Nanobody Mutations at a Helical Site on a Beta-Lactamase

A tryptophan sat in a loop of our target, a beta-lactamase from Campylobacterota, beside a helical surface rich in tyrosines and dotted with acidic side chains. This was the site our nanobody faced.

The target sequence: MIQKAVDMFEKDRYEEALPIFKQLAKDGNAEAMYYLGMMYYEGWGVEKDEKAAVEWWKKANRRGSLDAKYMLQIICATSSVFARE

The starting nanobody: EVQLVESGGGVVQPGGSLRLSCAASGFSLKVFIMYWYRQAAGIERELIASINGVGITQYVDSVKGRFTISRDNSENTMYLQMNSLRAEDTGLYYCAKLRSSSEGGGSDNLADNLVWGQGTLVTVSS

Folding the sequences together gives this model.
């Protein structure tokens, strides 16, 4: 099931892939949650929304997505480094 | 069914160039963090380069300025362009991706959480 959405996604058919990823995420699929995070971060098939992307990656991380864990660390490190030197 | 297949290795003279390929299937390469590792004889695999889901690249000092990681998303393929090759670059080169979940043990060691290709051999020899 996720492979169908991934195949669409690879062909830039983001609007078709989006509802499939959303259903898979609703069913607890952490990889689908990760794809949704990327879609909101880049604006693929949806309007770019970094806050939504972070929320999807938090969900994916709670479900064991290592990619989400590392993306959250990258985003937080880039943003929070300016806090002090 | 994540699969990674490296190719493009070969024999090259010092100062030469080589481009490695990593063909991916079972996932969209442009979305996930990807890694290049190499292994010289008698040594553990070492991380040499990475590209994350938003295209930010990182390199170890020994290859920085000589190696360039890139992607062709239409081919779901990652590349490693290797220039100014030296004898110490000889080794087996692997591409790698994090497994989709932490099944099999949640080690903090990055390499323990990777899915690997079979490797492609690079020999830099006079």
């Amino acid at each position: 099931m996720i492979q169908k959405a991934v195949d669409m996604f690879e062909k830039d058919r983001y609007e078709e892939a989006l509802p499939i990823f959303k259903q898979l995420a609703k069913d607890g699929n952490a990889e689908a949650m990760y794809y949704l995070g990327m879609m909101y971060y880049e604006g693929w098939g949806v309007e770019k929304d970094e806050k939504a992307a972070v929320e999807w990656w938090k969900k994916a991380n709670r479900r064991g997505s290592l990619d989400a864990k590392y993306m959250l660390q990258i985003i937080c490190a880039t943003s929070s480094v300016f806090a002090r030197e | 069914e994540v699969q990674l297949v490296e190719s493009g290795g070969g024999v090259v003279q010092p100062g030469g160039s080589l481009r490695l390929s990593c063909a991916a299937s079972g996932f969209s390469l442009k979305v996930f963090i990807m890694y290049w590792y190499r292994q010289a004889a008698g040594i553990e695999r070492e991380l040499i380069a990475s590209i994350n889901g938003v295209g930010i690249t990182q390199y170890v000092d020994s290859v920085k300025g000589r190696f360039t990681i890139s992607r062709d998303n239409s081919e779901n393929t990652m590349y490693l362009q290797m220039n100014s090759l030296r004898a110490e670059d000889t080794g087996l080169y692997y591409c790698a991706k994090l497994r989709s979940s932490s099944e099999g043990g949640g080690s903090d060691n990055l390499a323990d959480n990777l899915v690997w290709g079979q490797g492609t051999l690079v020999t830099v020899s006079s």

Nothing was measured at the bench: every structure and outcome came from prediction. Residues were numbered sequentially along each chain, not by an antibody scheme.

At the start, the binder's CDR1 lay against target F9, Y34, Y35 and that tryptophan, W44. CDR2 reached target Y41, M71 and I74, while CDR3 covered target L66, D67 and Y70. Each candidate was made from the best design so far, the incumbent, and compared with it.

1. G106→P, in CDR3, was computed to be neutral. The glycine had no lasting contact, whereas proline rested against target L66. That added touch brought no evident benefit, and the starting design remained the incumbent.

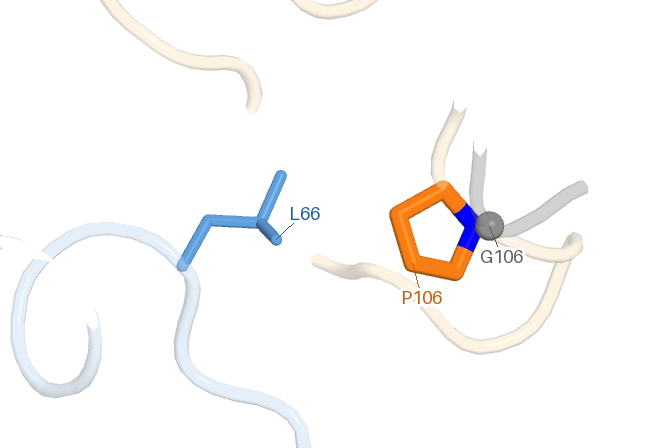
G106→P beside target L66, with the old residue in gray, the new one in orange and the target in blue. Throughout, dashed lines are the polar contacts of just the one model drawn; the text goes by what most predictions agree on, which may be fewer bonds.

2. F32→M + I33→M + L98→D was computed to be strongly unfavorable and was dropped. In CDR1, F32 had lain against target E31, Y34, Y35 and D67, and I33 against target Y70. In CDR3, L98 had covered target L66, D67 and Y70. The candidate could not be placed reliably. Losing a ring or bringing a negative charge near target D67 may have hurt, but the effects could not be separated.

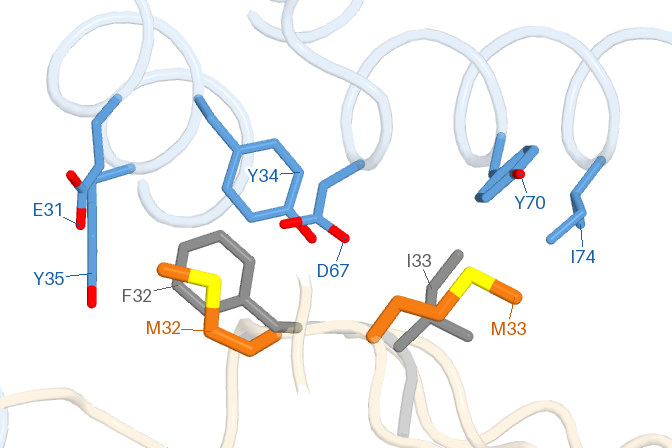
F32→M + I33→M among target E31, Y34, Y35, D67 and Y70.

3. K30→R + G53→L + N113→G came out as strongly unfavorable, so the incumbent stayed. Binder K30 had formed a salt bridge with target D12, binder G53 had grazed target M38, E42 and M71, and binder N113 had leaned on target L66. With no trustworthy model of the new complex, no single mutation could be blamed.

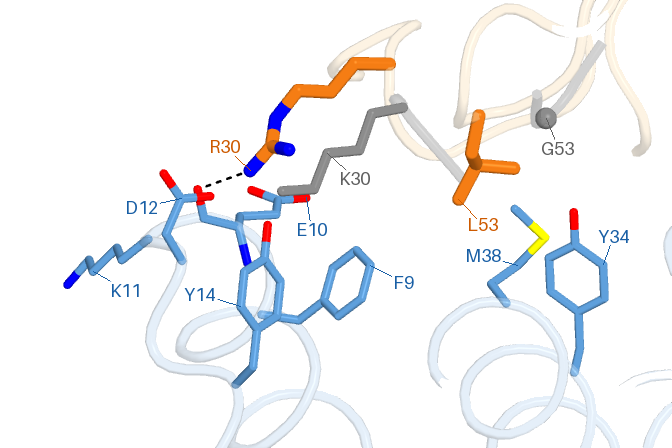
K30→R + G53→L with target F9, D12, Y14, Y34 and M38.

4. For G26→K, in CDR1, the computed effect was negligible. Glycine and lysine alike only brushed target Q3, suggesting a position too peripheral for the new charge to matter. The mutation was not kept.

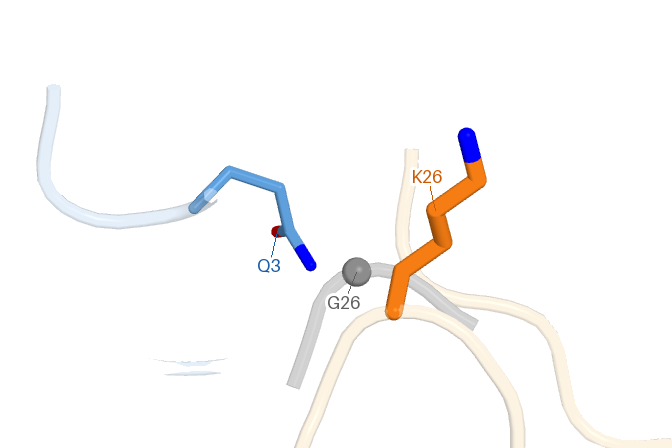
G26→K near target Q3.

5. K30→R + V54→I + S101→T was computed to be favorable and became the incumbent. Binder R30 kept lysine's salt bridge to target D12, hydrogen bond to Y14 and packing against F9. It lost contact with target W44 in this model but added a hydrogen bond to the F9 backbone. Binder I54 held target Y41 but not M71, and binder T101, like the serine, skimmed target G64. Arginine's several hydrogen-bond donors plausibly suited this spot, though its contribution was not isolated.

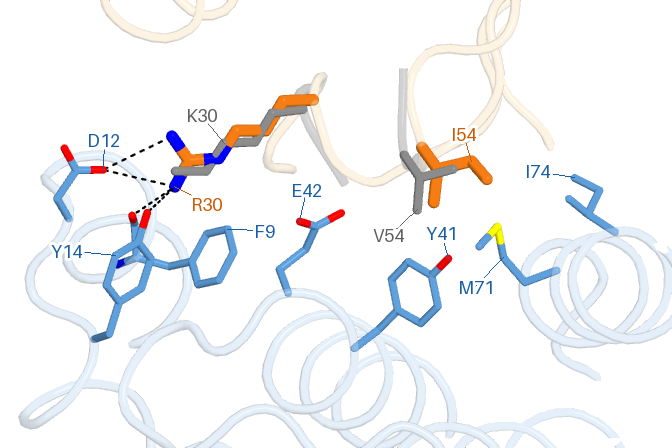
K30→R + V54→I with target F9, D12, Y14, Y41 and M71.

6. The prediction for R30→Y + S102→A + G105→I was strongly unfavorable, and none was retained. Tyrosine could not replace binder R30's salt bridge to target D12. In CDR3, S102 had hydrogen-bonded to the backbone of target G64, while G105 had no stable partner. The lost charge was a reasonable suspect, but the candidate's placement was too uncertain to tell.

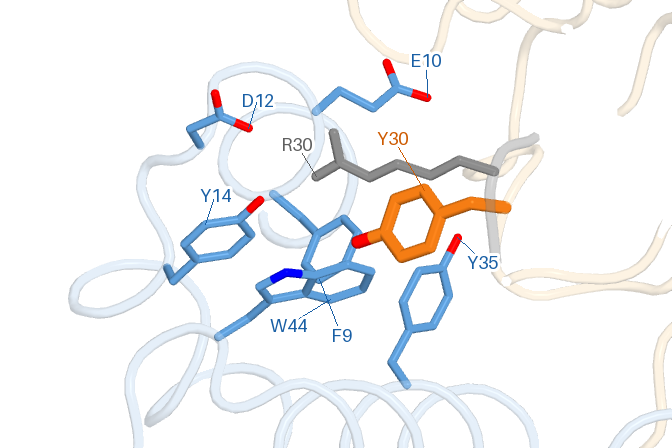
R30→Y, laid onto the earlier design's pose, with target F9, D12, Y14 and W44.

7. S28→T + V31→I + I54→G was computed to be highly unfavorable and was discarded. Binder S28 and V31 had fitted against target F9 and Y35, with backbone hydrogen bonds to target Y35 and Y34, respectively. Binder I54 had met target Y41. Extra bulk in CDR1 or the missing CDR2 side chain might have been responsible, but no dependable structure emerged.

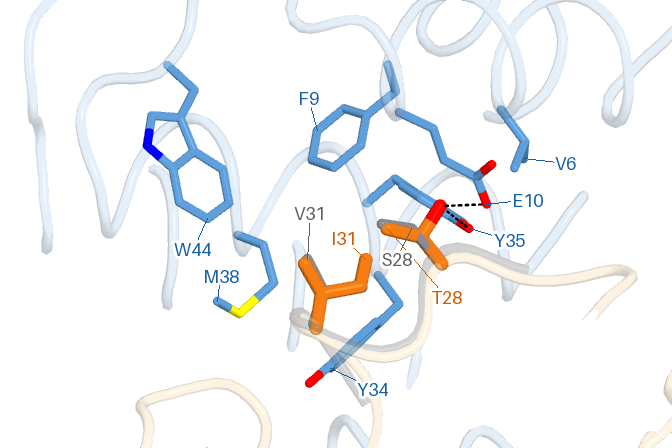
S28→T + V31→I among target F9, E10, Y34, Y35 and M38.

8. G53→P, in CDR2, was favorable by computation and was carried forward. Where glycine had hardly reached target M38 and M71, proline settled against both, although binder I33 lost a backbone hydrogen bond to target D67. The compact nonpolar ring probably filled space by the methionines and may have stiffened the loop. The bulkier leucine had been tried here only alongside other mutations.

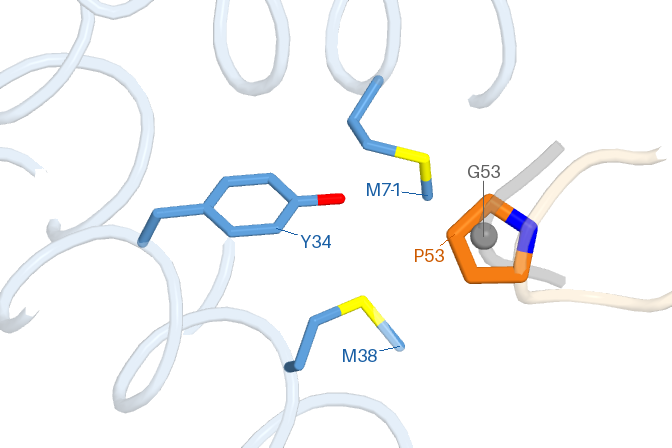
G53→P beside target Y34, M38 and M71.

9. Y35→I + L98→Y + S102→N made no appreciable computed difference, leaving the incumbent in place. The binder's own Y35 had just grazed target Y70, and isoleucine lost that touch. Binder Y98 covered target L66, D67 and Y70 as leucine had, while binder N102 sat more loosely by target G64. The hydrogen bond from binder I33 to target D67 returned. Position 98 apparently tolerated a ring, at least in this combination.

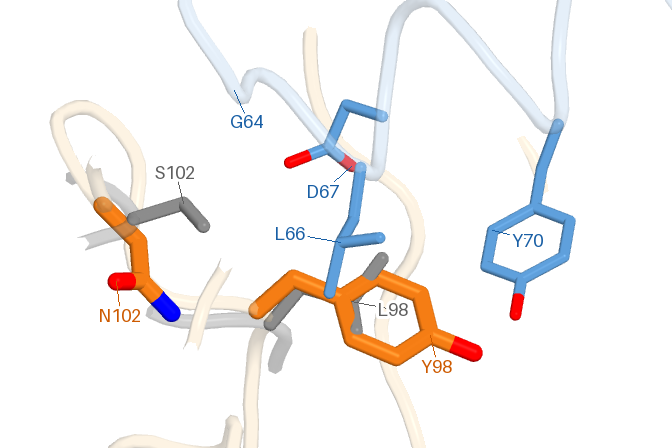
L98→Y + S102→N with target G64, L66, D67 and Y70.

10. N113→V, in CDR3, was computed to be neutral and was not adopted. Both side chains rested on target L66, so this contact seemed indifferent to whether the partner was an amide or a small hydrocarbon.

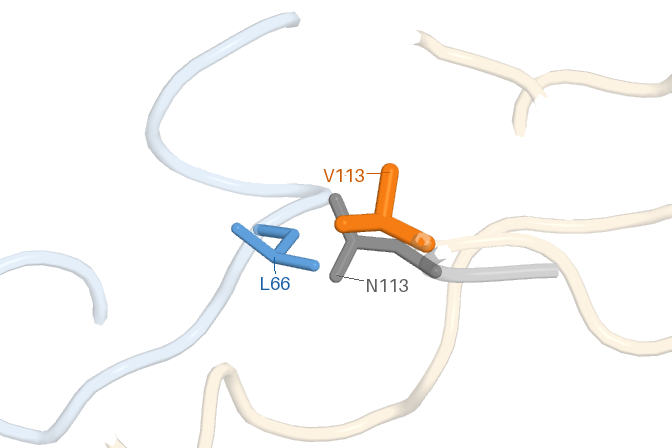
N113→V next to target L66.

11. N52→Y, in CDR2, was computed to be strongly favorable, giving a new incumbent. Asparagine had met only target I74, but tyrosine spanned both Y70 and I74. Binder I33 and I54 gained contact with target M71, and I33 recovered its backbone hydrogen bond to target D67. In exchange, binder S28 lost target F9 and its hydrogen bond to target Y35, and binder V31 lost target M38. Broader coverage of the helix's nonpolar face likely outweighed those losses.

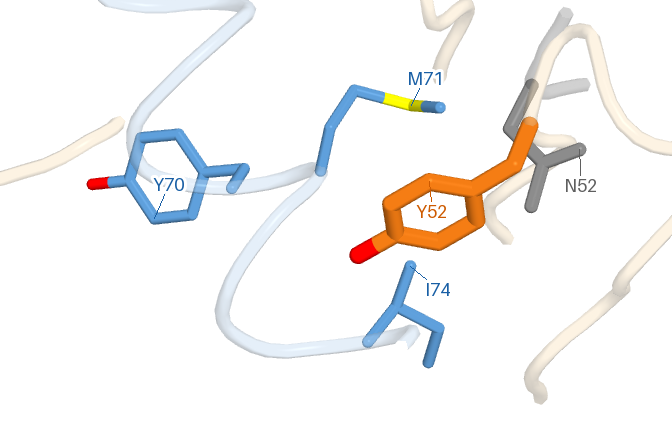
N52→Y with target Y70, M71 and I74.

12. With V31→F, in CDR1, the computed effect was unfavorable, and valine stayed. The ring reached target E10 and W44 but no longer packed against Y34, though the backbone hydrogen bond survived. Next door, binder R30 lost target W44 and its hydrogen bond to the F9 backbone. The larger side chain seemed to gain contacts at its neighbor's expense.

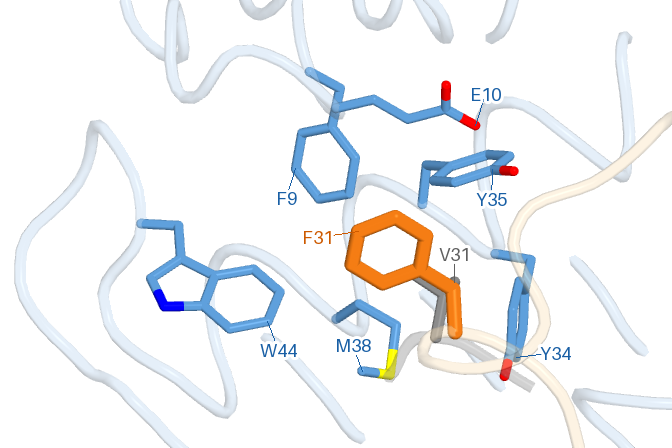
V31→F among target F9, E10, Y34, Y35 and W44.

13. F32→L, in CDR1, was computed to be strongly unfavorable and was set aside. Phenylalanine had lain against target Y34, Y35 and D67, whereas leucine kept only D67. Binder R30 also lost target W44. Hydrophobicity alone was apparently insufficient, perhaps because reaching the two tyrosines took a flat aromatic ring.

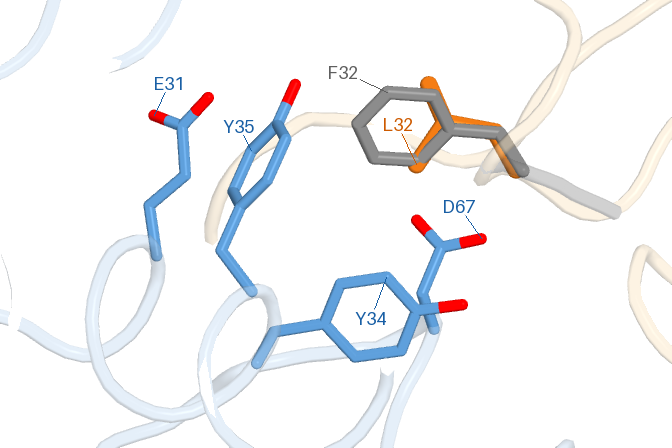
F32→L with target E31, Y34, Y35 and D67.

14. R30→W, in CDR1, came out as unfavorable, so arginine remained. Tryptophan still packed against target F9 and W44, but gave up the salt bridge to D12 and the hydrogen bonds to Y14 and the F9 backbone. Packing seemingly could not make up for that polar network.

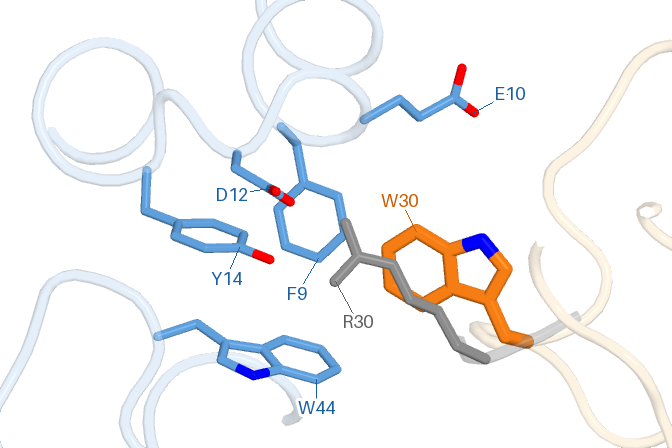
R30→W beside target F9, D12, Y14 and W44.

15. F32→H was computed to be unfavorable, and the incumbent held. Histidine retained target Y35 and D67 but lost Y34. Binder V31 also left target Y34 while gaining M38 and W44, and binder R30 lost target W44. The penalty was milder than leucine's, consistent with a smaller, more polar ring preserving one of the two tyrosine contacts.

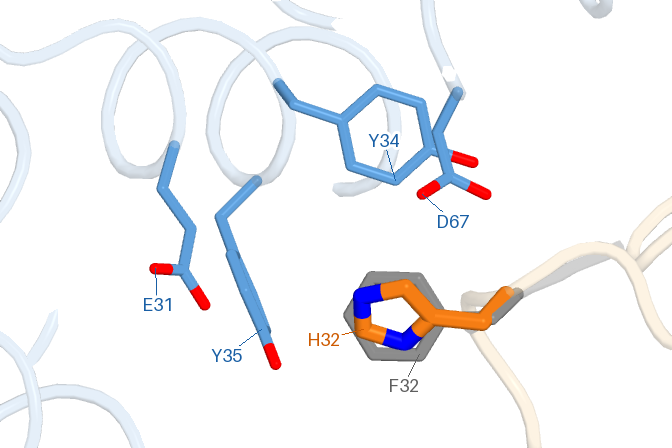
F32→H with target E31, Y34, Y35 and D67.

16. R30→N + I56→L + S102→M was strongly unfavorable in the prediction and was not kept. Binder N30 only skimmed target F9 and W44, with none of arginine's polar bonds. Binder L56 still met target I74, and binder M102 kept target L66 but lost the backbone hydrogen bond to G64. Elsewhere, binder S28 and V31 regained target F9 and M38, while binder I54 and Q58 lost target M71 and I74. Position 30 was the likeliest cause, though not an isolated one.

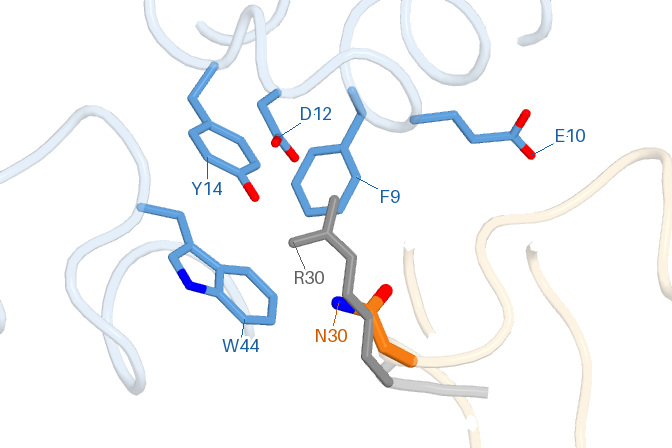
R30→N near target F9, D12, Y14 and W44.

The best design overall was candidate 11, carrying K30→R + N52→Y + G53→P + V54→I + S101→T. It was computed to be far more favorable than the start, and its interface was predicted with confidence.

Its sequence: EVQLVESGGGVVQPGGSLRLSCAASGFSLRVFIMYWYRQAAGIERELIASIYPIGITQYVDSVKGRFTISRDNSENTMYLQMNSLRAEDTGLYYCAKLRSTSEGGGSDNLADNLVWGQGTLVTVSS

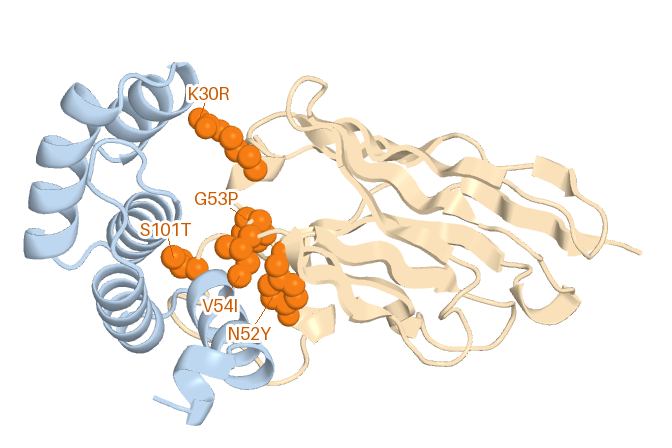
The final complex, with the target in pale blue, the binder in pale orange and the side chains that differ from the start as orange spheres.

So what did this target want from a binder? In CDR1, the predictions favored a long, positively charged side chain at 30, with arginine engaging target D12, Y14 and F9. They also favored a small valine at 31, and phenylalanine at 32 against target Y34 and Y35. In CDR2, they favored tyrosine at 52 across target Y70 and I74, and a compact proline at 53 against target M38 and M71. Nonpolar binder residues at 33, 54, 56 and 98 extended the modelled interface, although none was tested alone.

The predictions argued against removing the charge at 30, putting a bulky ring at 31, or trading the phenylalanine at 32 for an aliphatic side chain or a smaller polar ring. Single mutations at binder 26, 106 and 113 made little difference. The clearest computed gains came from fitting CDR2 more fully onto the target's nonpolar helical surface while keeping the charged and aromatic anchors in CDR1.